# Fitting an antibody to an acidic face of a GNAT family acetyltransferase

How does an antibody grip a surface crowded with glutamates? That was the problem posed by this GNAT family acetyltransferase from Butyrivibrio. The site was mostly helical, and its carboxylates, which are costly to pull out of water, lay right beside hydrophobic side chains.

Our target had this sequence: MIKENDIYSLIHYEYGLPYSGDYNGMRYRIARNPLERVFGKKEKGEATLETTVWKGPFAFDTTTEEKITKEFPFTEEGRLELVEWLNAMYETDKDKWKTGKISNVLKS

Our starting antibody Fv had these chains: VH: QVQLVQSGGGVVQPGRSLKLSCLASGYTFTDYFMNWVKQRPGRGLEWIGRIYPKIGATHYNQDFKDRFTISRDKSKNTLYLQMNSLRPEDTAVYYCAREVYLRFVDWGQGTLVTVSS VL: DIQMTQSPSTLSASVGDRVTITCKASENIERLLSWYQQKPGKAPKLLIYGASNLHTGVPSRFSGSGSGTDFTLTISSLQPDDFATYYCGQLVYLPHTFGQGTKVEVK

A model of the two together, with the target as the first chain:
């Protein structure tokens, strides 16, 4: 399963650094939304944690697979929620995600 | 095997308080959201709120937020529901439930609370 | 808030019948829909998660389908043990919400 410590702290995302992972063929990306801070009236509380999943093995920018995206509060609670969502997405369609493992793609 | 054993119910007068308990065993208590769910007699299920025991983070249904408080004791593997200013419409069975990947996998046996003058 | 609407509210059926219950979410929840069974005086039990995955120990006569907003629970051949109330539920959004329930009664 994906654990809360596998995905970095809020500080990582606050600096506009996304993270992309792979869990048994389910690729995922977590990023601040908006990705970069824009100087002005927007505060940290207006940002979200944008979380996307797709079938692997390819990267976010190169994949042709369907992307499913959900926004979470930019808070520690929201970080816990997105981990729960990632695991729920995996458990719902395990057989689909497993076809996205690099080992399975190379075999076919 | 996961067990959720509930206690603390009873008959109370309107305006009084009651604290329900849910003792967890068979899993790492601090790693899962724990929830409270209300069911009035002959009615459906209504979510009250949840807590993440590791850090104590809570979320509430707004209908309950003013009068009900969810807490836990990590050393006792116990979830609590503090209910204040009880009203007749709070008469219900209250369930604790373990949330695993956005579903309620394990449920306590339920605790009856009756609010009656 | 996401509203979960079940149909029908009550269903009369005989042993051996095919039973179909529907659940509609007011917003897209992907396939993150669960079904619960509850008998009088008992806690709910998880039957199906992720729209179509049977929870451990659930008989294969139960099946689920759907995605997005429209979901179905089917009992292919109703057994005496299946007379109960069934709830759909979603935990994707806060507050977590349930359908109003469908009571399956002896005809």
């Amino acid at each position: 399963m994906i654990k809360e410590n596998d995905i970095y702290s809020l500080i990582h995302y606050e600096y506009g650094l996304p993270y992309s992972g792979d869990y048994n063929g389910m690729r995922y990306r977590i990023a601040r939304n908006p990705l970069e801070r824009v100087f002005g009236k927007k505060e940290k509380g207006e940002a979200t944690l944008e979380t996307t999943v797709w079938k692997g093995p390819f990267a976010f920018d190169t994949t042709t697979e369907e992307k499913i995206t959900k926004e979470f509060p930019f808070t520690e609670e929201g970080r816990l929620e997105l981990v729960e969502w990632l695991n729920a997405m995996y458990e719902t369609d395990k057989d689909k995600w497993k076809t996205g493992k690099i080992s399975n793609v190379l075999k076919s | 095997q996961v067990q959720l054993v509930q206690s603390g119910g009873g008959v109370v007068q309107p305006g009084r308080s009651l604290k329900l308990s849910c003792l967890a065993s068979g899993y790492t208590f601090t790693d899962y959201f724990m929830n409270w769910v209300k069911q009035r007699p002959g009615r459906g299920l209504e979510w009250i709120g949840r807590i993440y025991p590791k850090i104590g983070a809570t979320h509430y249904n707004q209908d309950f937020k003013d009068r009900f408080t969810i807490s836990r004791d990590k050393s006792k593997n116990t979830l609590y529901l503090q209910m204040n200013s009880l009203r007749p419409e709070d008469t219900a069975v209250y369930y604790c439930a373990r949330e695993v990947y956005l579903r309620f996998v394990d449920w306590g046996q339920g605790t009856l609370v009756t609010v009656s003058s | 808030d996401i509203q979960m609407t079940q149909s029908p509210s009550t269903l009369s059926a005989s042993v051996g019948d095919r039973v179909t219950i529907t659940c509609k979410a007011s917003e897209n929840i992907e396939r993150l829909l669960s079904w619960y069974q509850q008998k009088p005086g008992k806690a709910p039990k998880l039957l199906i998660y992720g729209a179509s995955n049977l929870h451990t120990g659930v008989p294969s006569r139960f099946s689920g389908s759907g995605s997005g907003t429209d979901f179905t629970l089917t009992i292919s051949s109703l057994q005496p043990d299946d007379f109960a109330t069934y709830y759909c539920g979603q935990l994707v959004y806060l507050p977590h919400t349930f359908g109003q329930g469908t009571k399956v009664e002896v005809k």

Binder residues are marked VH or VL, and unmarked residues belong to the target, with numbering sequential along each chain. Every structure was computed, and every effect on binding was judged from those models rather than measured.

## VH L102H

The first candidate, VH L102H in CDR-H3, was predicted to diminish binding sharply. The leucine had rested against target E84, W85 and A88, with its backbone hydrogen-bonded to E84. With histidine, the complex could not be modelled reliably, so we could only infer that a polar ring suited this patch poorly.

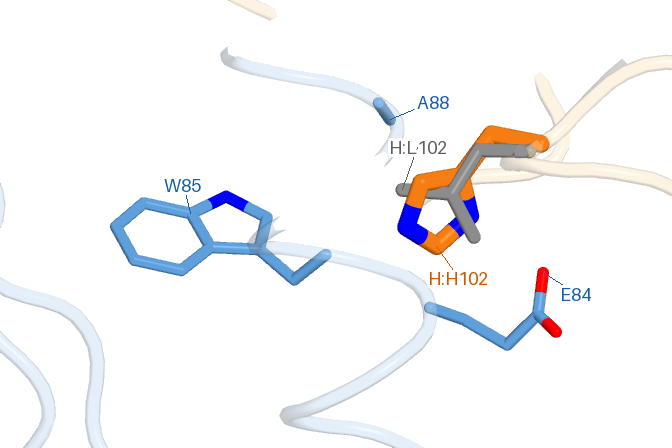
VH L102H is shown with the old side chain in gray, the new one in orange, and target E84, W85 and A88 in blue. Dashes in these pictures mark polar contacts in a single prediction; the description keeps to bonds found in a majority of the models.

## VL E30Q

VL E30Q, in CDR-L1, was predicted to boost binding. The glutamate had lain against target I68, whereas the glutamine met M89. Shedding a negative charge near an acidic target plausibly helped. This candidate became the running best.

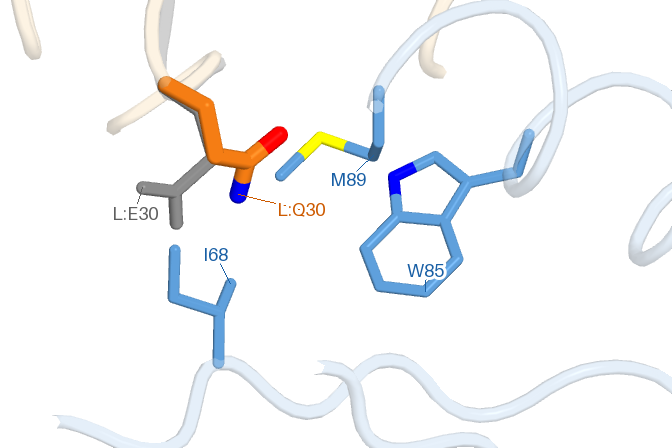
VL E30Q is shown with target I68, W85 and M89.

## VH E99R

Next came VH E99R in CDR-H3, which was predicted to be beneficial. The glutamate had sat close to the like charge of target E84. Arginine formed salt bridges with E81 and E84, and VH F33 gained contact with E81. A likely repulsion had given way to attraction, and the mutation was carried forward.

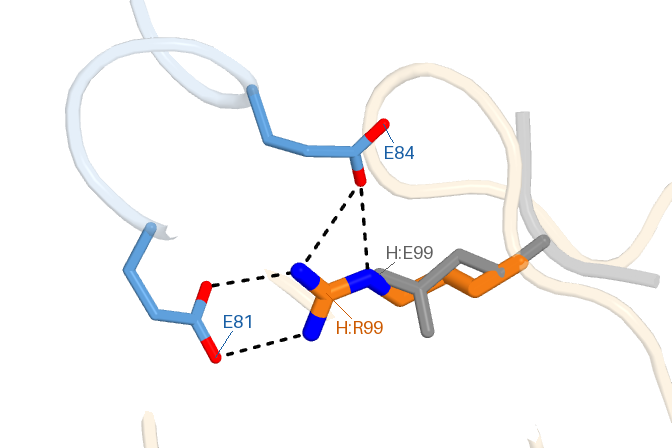
VH E99R appears with target E81 and E84.

## VL G50N

In CDR-L2, VL G50N was predicted to be strongly deleterious. Glycine had only grazed target T92, while asparagine pressed against it and hydrogen-bonded to E91. Other contacts appeared too, including a salt bridge from VH R103 to E91.

So where was the cost? VH I55 lost L80, VH Y101 lost its backbone hydrogen bond to E84, and VL R31 no longer lay against D93. Making room for a side chain may have shifted the whole interface.

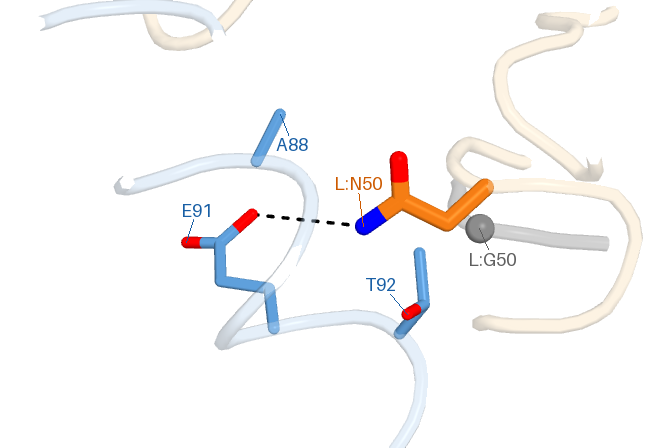
VL G50N is drawn with target A88, E91 and T92.

## VL Y93R

VL Y93R, in CDR-L3, was predicted to be neutral. Tyrosine had leaned on target K70. Arginine put a positive charge near that lysine, and VL V92 lost its contact there. The contacts did not explain why this was tolerated, and the running best stood.

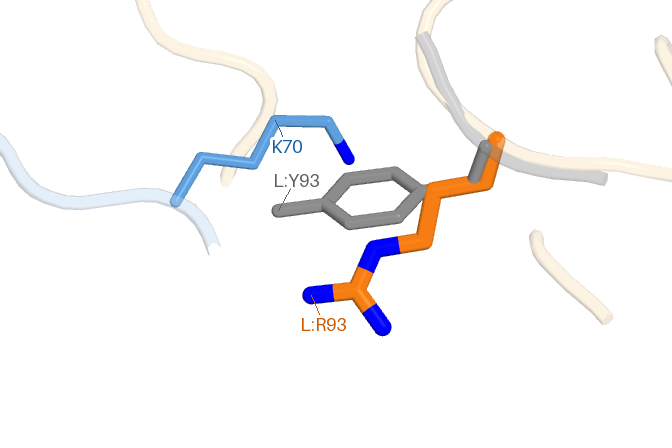
VL Y93R is shown with target K70.

## VL L32W

The CDR-L1 mutation VL L32W was predicted to diminish binding. Tryptophan kept the leucine's contacts with target A88 and M89 and added T92. However, VH F33 lost E81, VH Y101 lost M1, and VH L102 lost W85, suggesting that the bulky ring nudged VH out of place.

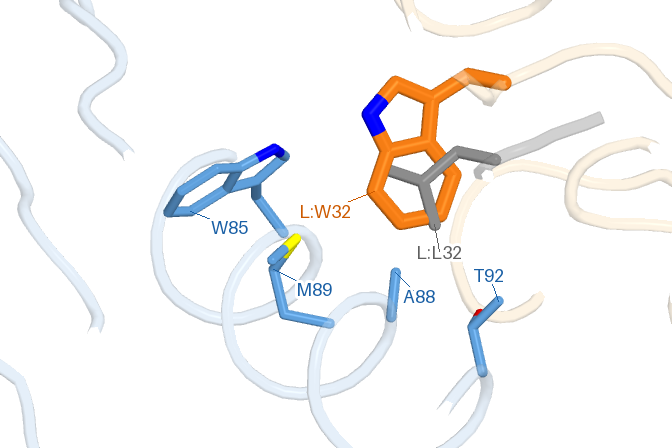
VL L32W appears with target W85, A88, M89 and T92.

## VH F33Y/A57V/L102I

A large drop in binding was predicted for VH F33Y/A57V/L102I. The phenylalanine had covered target L80 and E81, the alanine E77, and the leucine E84, W85 and A88. The mutations looked conservative, yet together they yielded no trustworthy model of the complex, and none could be singled out.

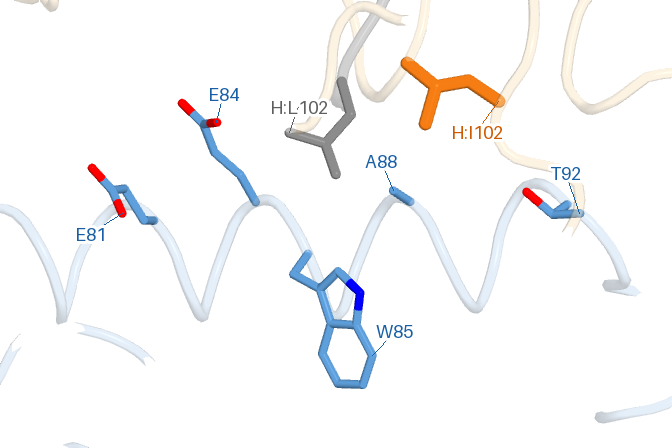
VH L102I is drawn with target E81, E84, W85, A88 and T92.

## VL L32V

VL L32V was predicted to leave binding about unchanged. Where leucine had sat against target A88 and M89, the shorter valine only brushed them and T92. This position apparently tolerated shrinking better than growing. The running best kept its leucine.

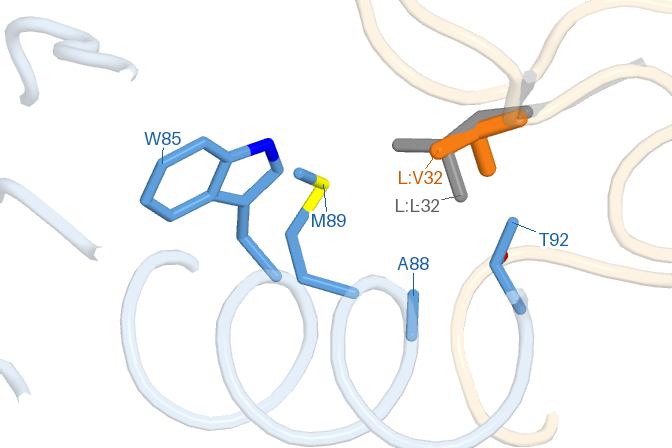
VL L32V is shown with target W85, A88, M89 and T92.

## VH I55V/R99E/Y101E

The candidate VH I55V/R99E/Y101E was predicted to diminish binding greatly. Valine at VH 55 lost target E76 and scarcely reached L80. Glutamate at VH 99 gave up the arginine's salt bridges and faced E84 again. Glutamate at VH 101 kept N87 and A88, but lost M1 and the backbone hydrogen bond, and sat near E91. VH R50 also lost its salt bridge to E81. Repulsion between acids was a likely cause, though lost packing could have contributed.

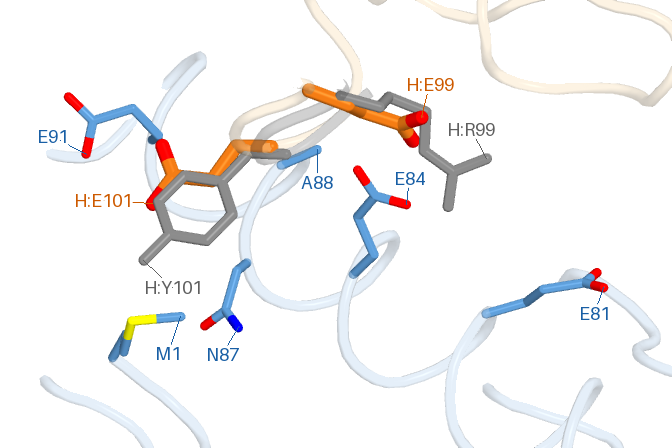
VH R99E/Y101E appears with target M1, E81, E84, N87, A88 and E91.

## VH K54G/Y101P and VL Y93M

Together, VH K54G/Y101P and VL Y93M were predicted to be highly deleterious. The lysine had paired with target E4, the VH tyrosine had spanned M1, N87, A88 and E91, and the VL tyrosine had met K70. No dependable binding arrangement emerged. Proline, which restricts the backbone and lacks an amide hydrogen, might have disturbed CDR-H3, but it was never tested alone.

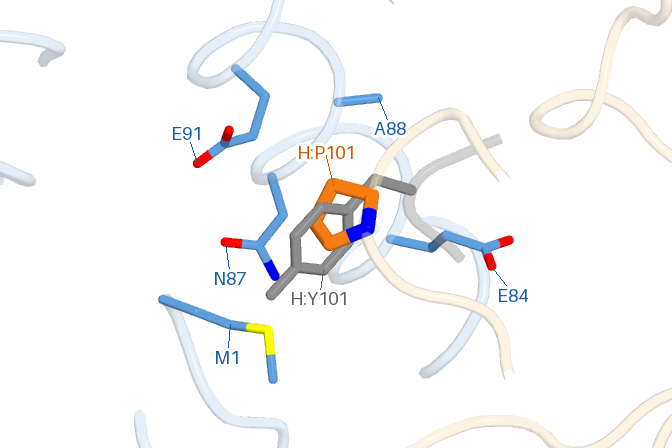
VH Y101P is drawn with target M1, E84, N87, A88 and E91.

## VL N53D

Back in CDR-L2, VL N53D was predicted to be deleterious. Asparagine had hydrogen-bonded to the backbone of target T92, whereas aspartate hardly touched E91 or T92. VL R31 picked up a bond to that backbone, apparently without making up the loss. Trading a hydrogen-bond donor for a negative charge near E91 probably accounted for the result.

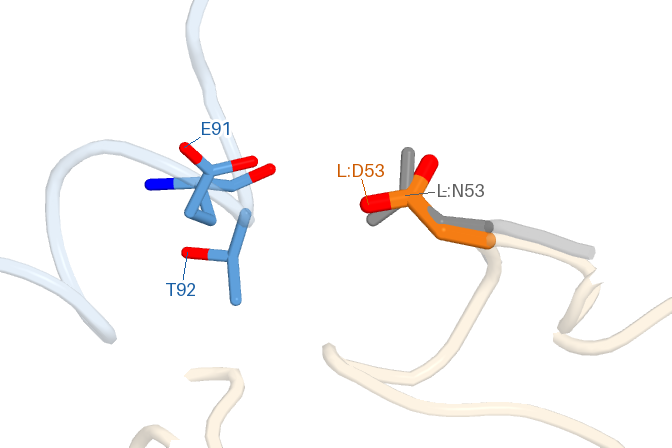
VL N53D is shown with target E91 and T92.

## VH K54R

VH K54R, in CDR-H2, was predicted to be neutral. Arginine made the salt bridge to target E4 just as lysine had, so either positive side chain seemed to serve. Lysine stayed.

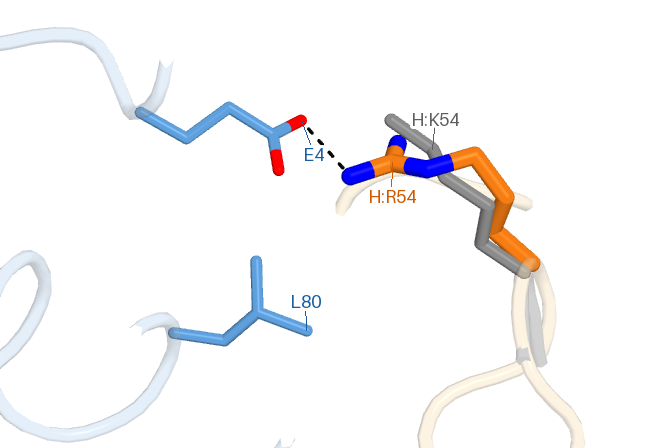
VH K54R appears with target E4 and L80.

## VH Y52H/R99H/Y101F

The combination VH Y52H/R99H/Y101F was predicted to boost binding. Histidine at VH 52 stayed against target L80 but lost the tyrosine's hydrogen bond to E4. Histidine at VH 99 surrendered the salt bridges and only skimmed E84. Phenylalanine at VH 101 preserved the tyrosine's contacts, including the backbone bond to E84.

Those contacts did not explain the gain, and no single mutation could take the credit. They did suggest that avoiding an acid at VH 99 mattered more than making salt bridges from it. All three mutations entered the running best.

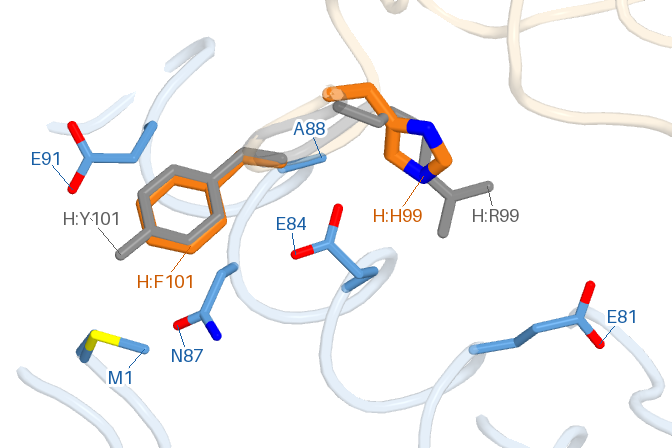
VH R99H/Y101F is drawn with target M1, E81, E84, N87, A88 and E91.

## VH F33W/I55P and VL Y93H

VH F33W/I55P with VL Y93H was predicted to diminish binding severely. By now VH F33 lay across target E77, L80, E81 and E84, whereas tryptophan made only glancing contact with E81 and E84. Proline kept L80 but lost E76 and E77, and VH R50 lost its salt bridge to E77. The VL histidine, like the tyrosine, hardly reached K70. The losses pointed toward the VH mutations without separating them.

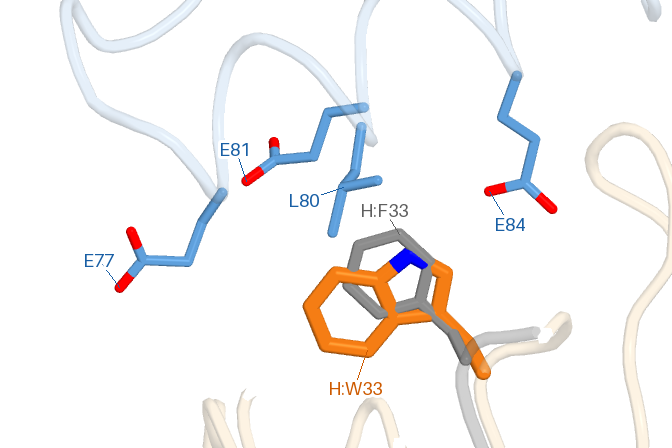
VH F33W is shown with target E77, L80, E81 and E84.

## VL Y93F

For VL Y93F, the predicted effect was neutral. Both rings merely grazed target K70, so the hydroxyl seemed to contribute little. The mutation was not kept.

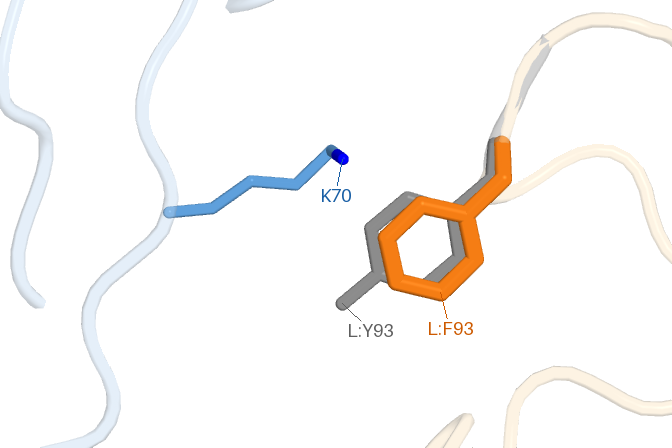
VL Y93F appears with target K70.

## VH F33L and VL Q30E/L32V

The candidate joining VH F33L to VL Q30E/L32V was predicted to be strongly deleterious. Leucine at VH 33 held none of the ring's contacts steadily, and VH I55 lost target E76, although VH H59 gained a hydrogen bond and packing with E77. Glutamate at VL 30 touched I68, as glutamine did in the running best, but restored a negative charge. Valine at VL 32 lost A88 and only brushed M89 and T92. Several costs may have added up.

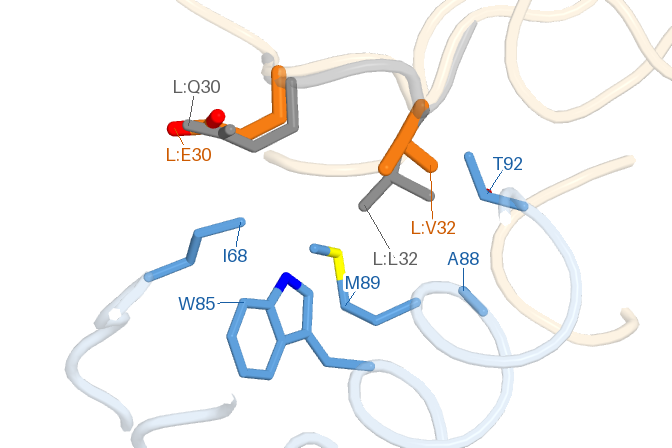
VL Q30E/L32V is drawn with target I68, W85, A88, M89 and T92.

## VH F33L

On its own, VH F33L in CDR-H1 was predicted to diminish binding. Leucine again failed to replace the ring against target E77, L80, E81 and E84, while VH H59 again engaged E77. The flat ring probably fitted this helix better. The penalty was smaller than in the previous candidate, implying that the VL pair had added to the damage.

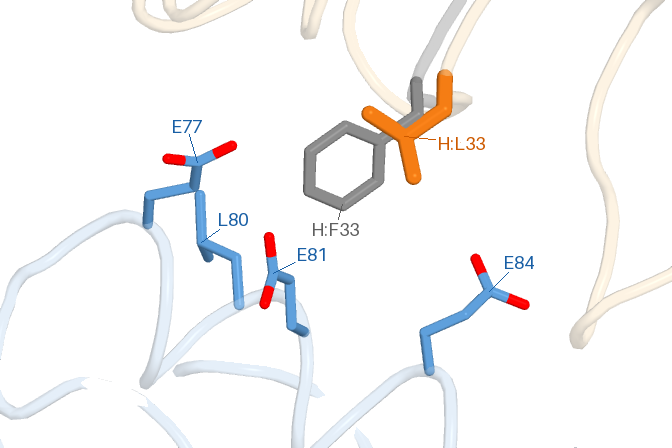
VH F33L is shown with target E77, L80, E81 and E84.

## What the predictions favored

The overall best carried VH Y52H/E99H/Y101F and VL E30Q. It was predicted to bind far better than the start, and its interface was modelled with confidence.

Its chains were: VH: QVQLVQSGGGVVQPGRSLKLSCLASGYTFTDYFMNWVKQRPGRGLEWIGRIHPKIGATHYNQDFKDRFTISRDKSKNTLYLQMNSLRPEDTAVYYCARHVFLRFVDWGQGTLVTVSS VL: DIQMTQSPSTLSASVGDRVTITCKASENIQRLLSWYQQKPGKAPKLLIYGASNLHTGVPSRFSGSGSGTDFTLTISSLQPDDFATYYCGQLVYLPHTFGQGTKVEVK

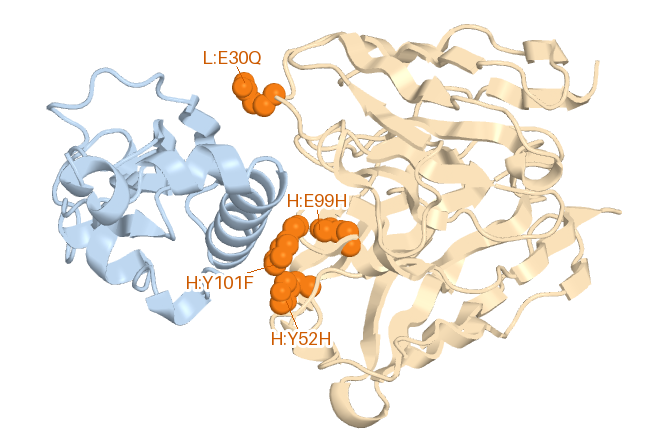
The whole final complex is shown with the target in pale blue, the binder in pale orange, and the side chains of VH Y52H/E99H/Y101F and VL E30Q as orange spheres.

So what did this target want? First, the predictions favored well-fitted hydrophobic side chains on its helical face. VH F33 and VH I55 covered the region around L80, flanked by VH H52 and VH A57. An aromatic ring at VH 101 and leucine at VH 102 met A88 and its neighbors, with their backbones bonded to E84. Leucine or valine served at VL 32.

Second, they favored polar partners around that core: VH R50 for E77 and E81, lysine or arginine at VH 54 for E4, VL R31 for D93, and the amide of VL N53 for the T92 backbone. VL V92 held K70, while VL 93 tolerated change.

Finally, they disfavored acids at VH 99, VL 30 and VL 53, extra bulk at VL 32 and VL 50, histidine at VH 102, and loss of the ring at VH 33. On this acidic surface, the preferred binder shed nearby negative charge while keeping its hydrophobic fit.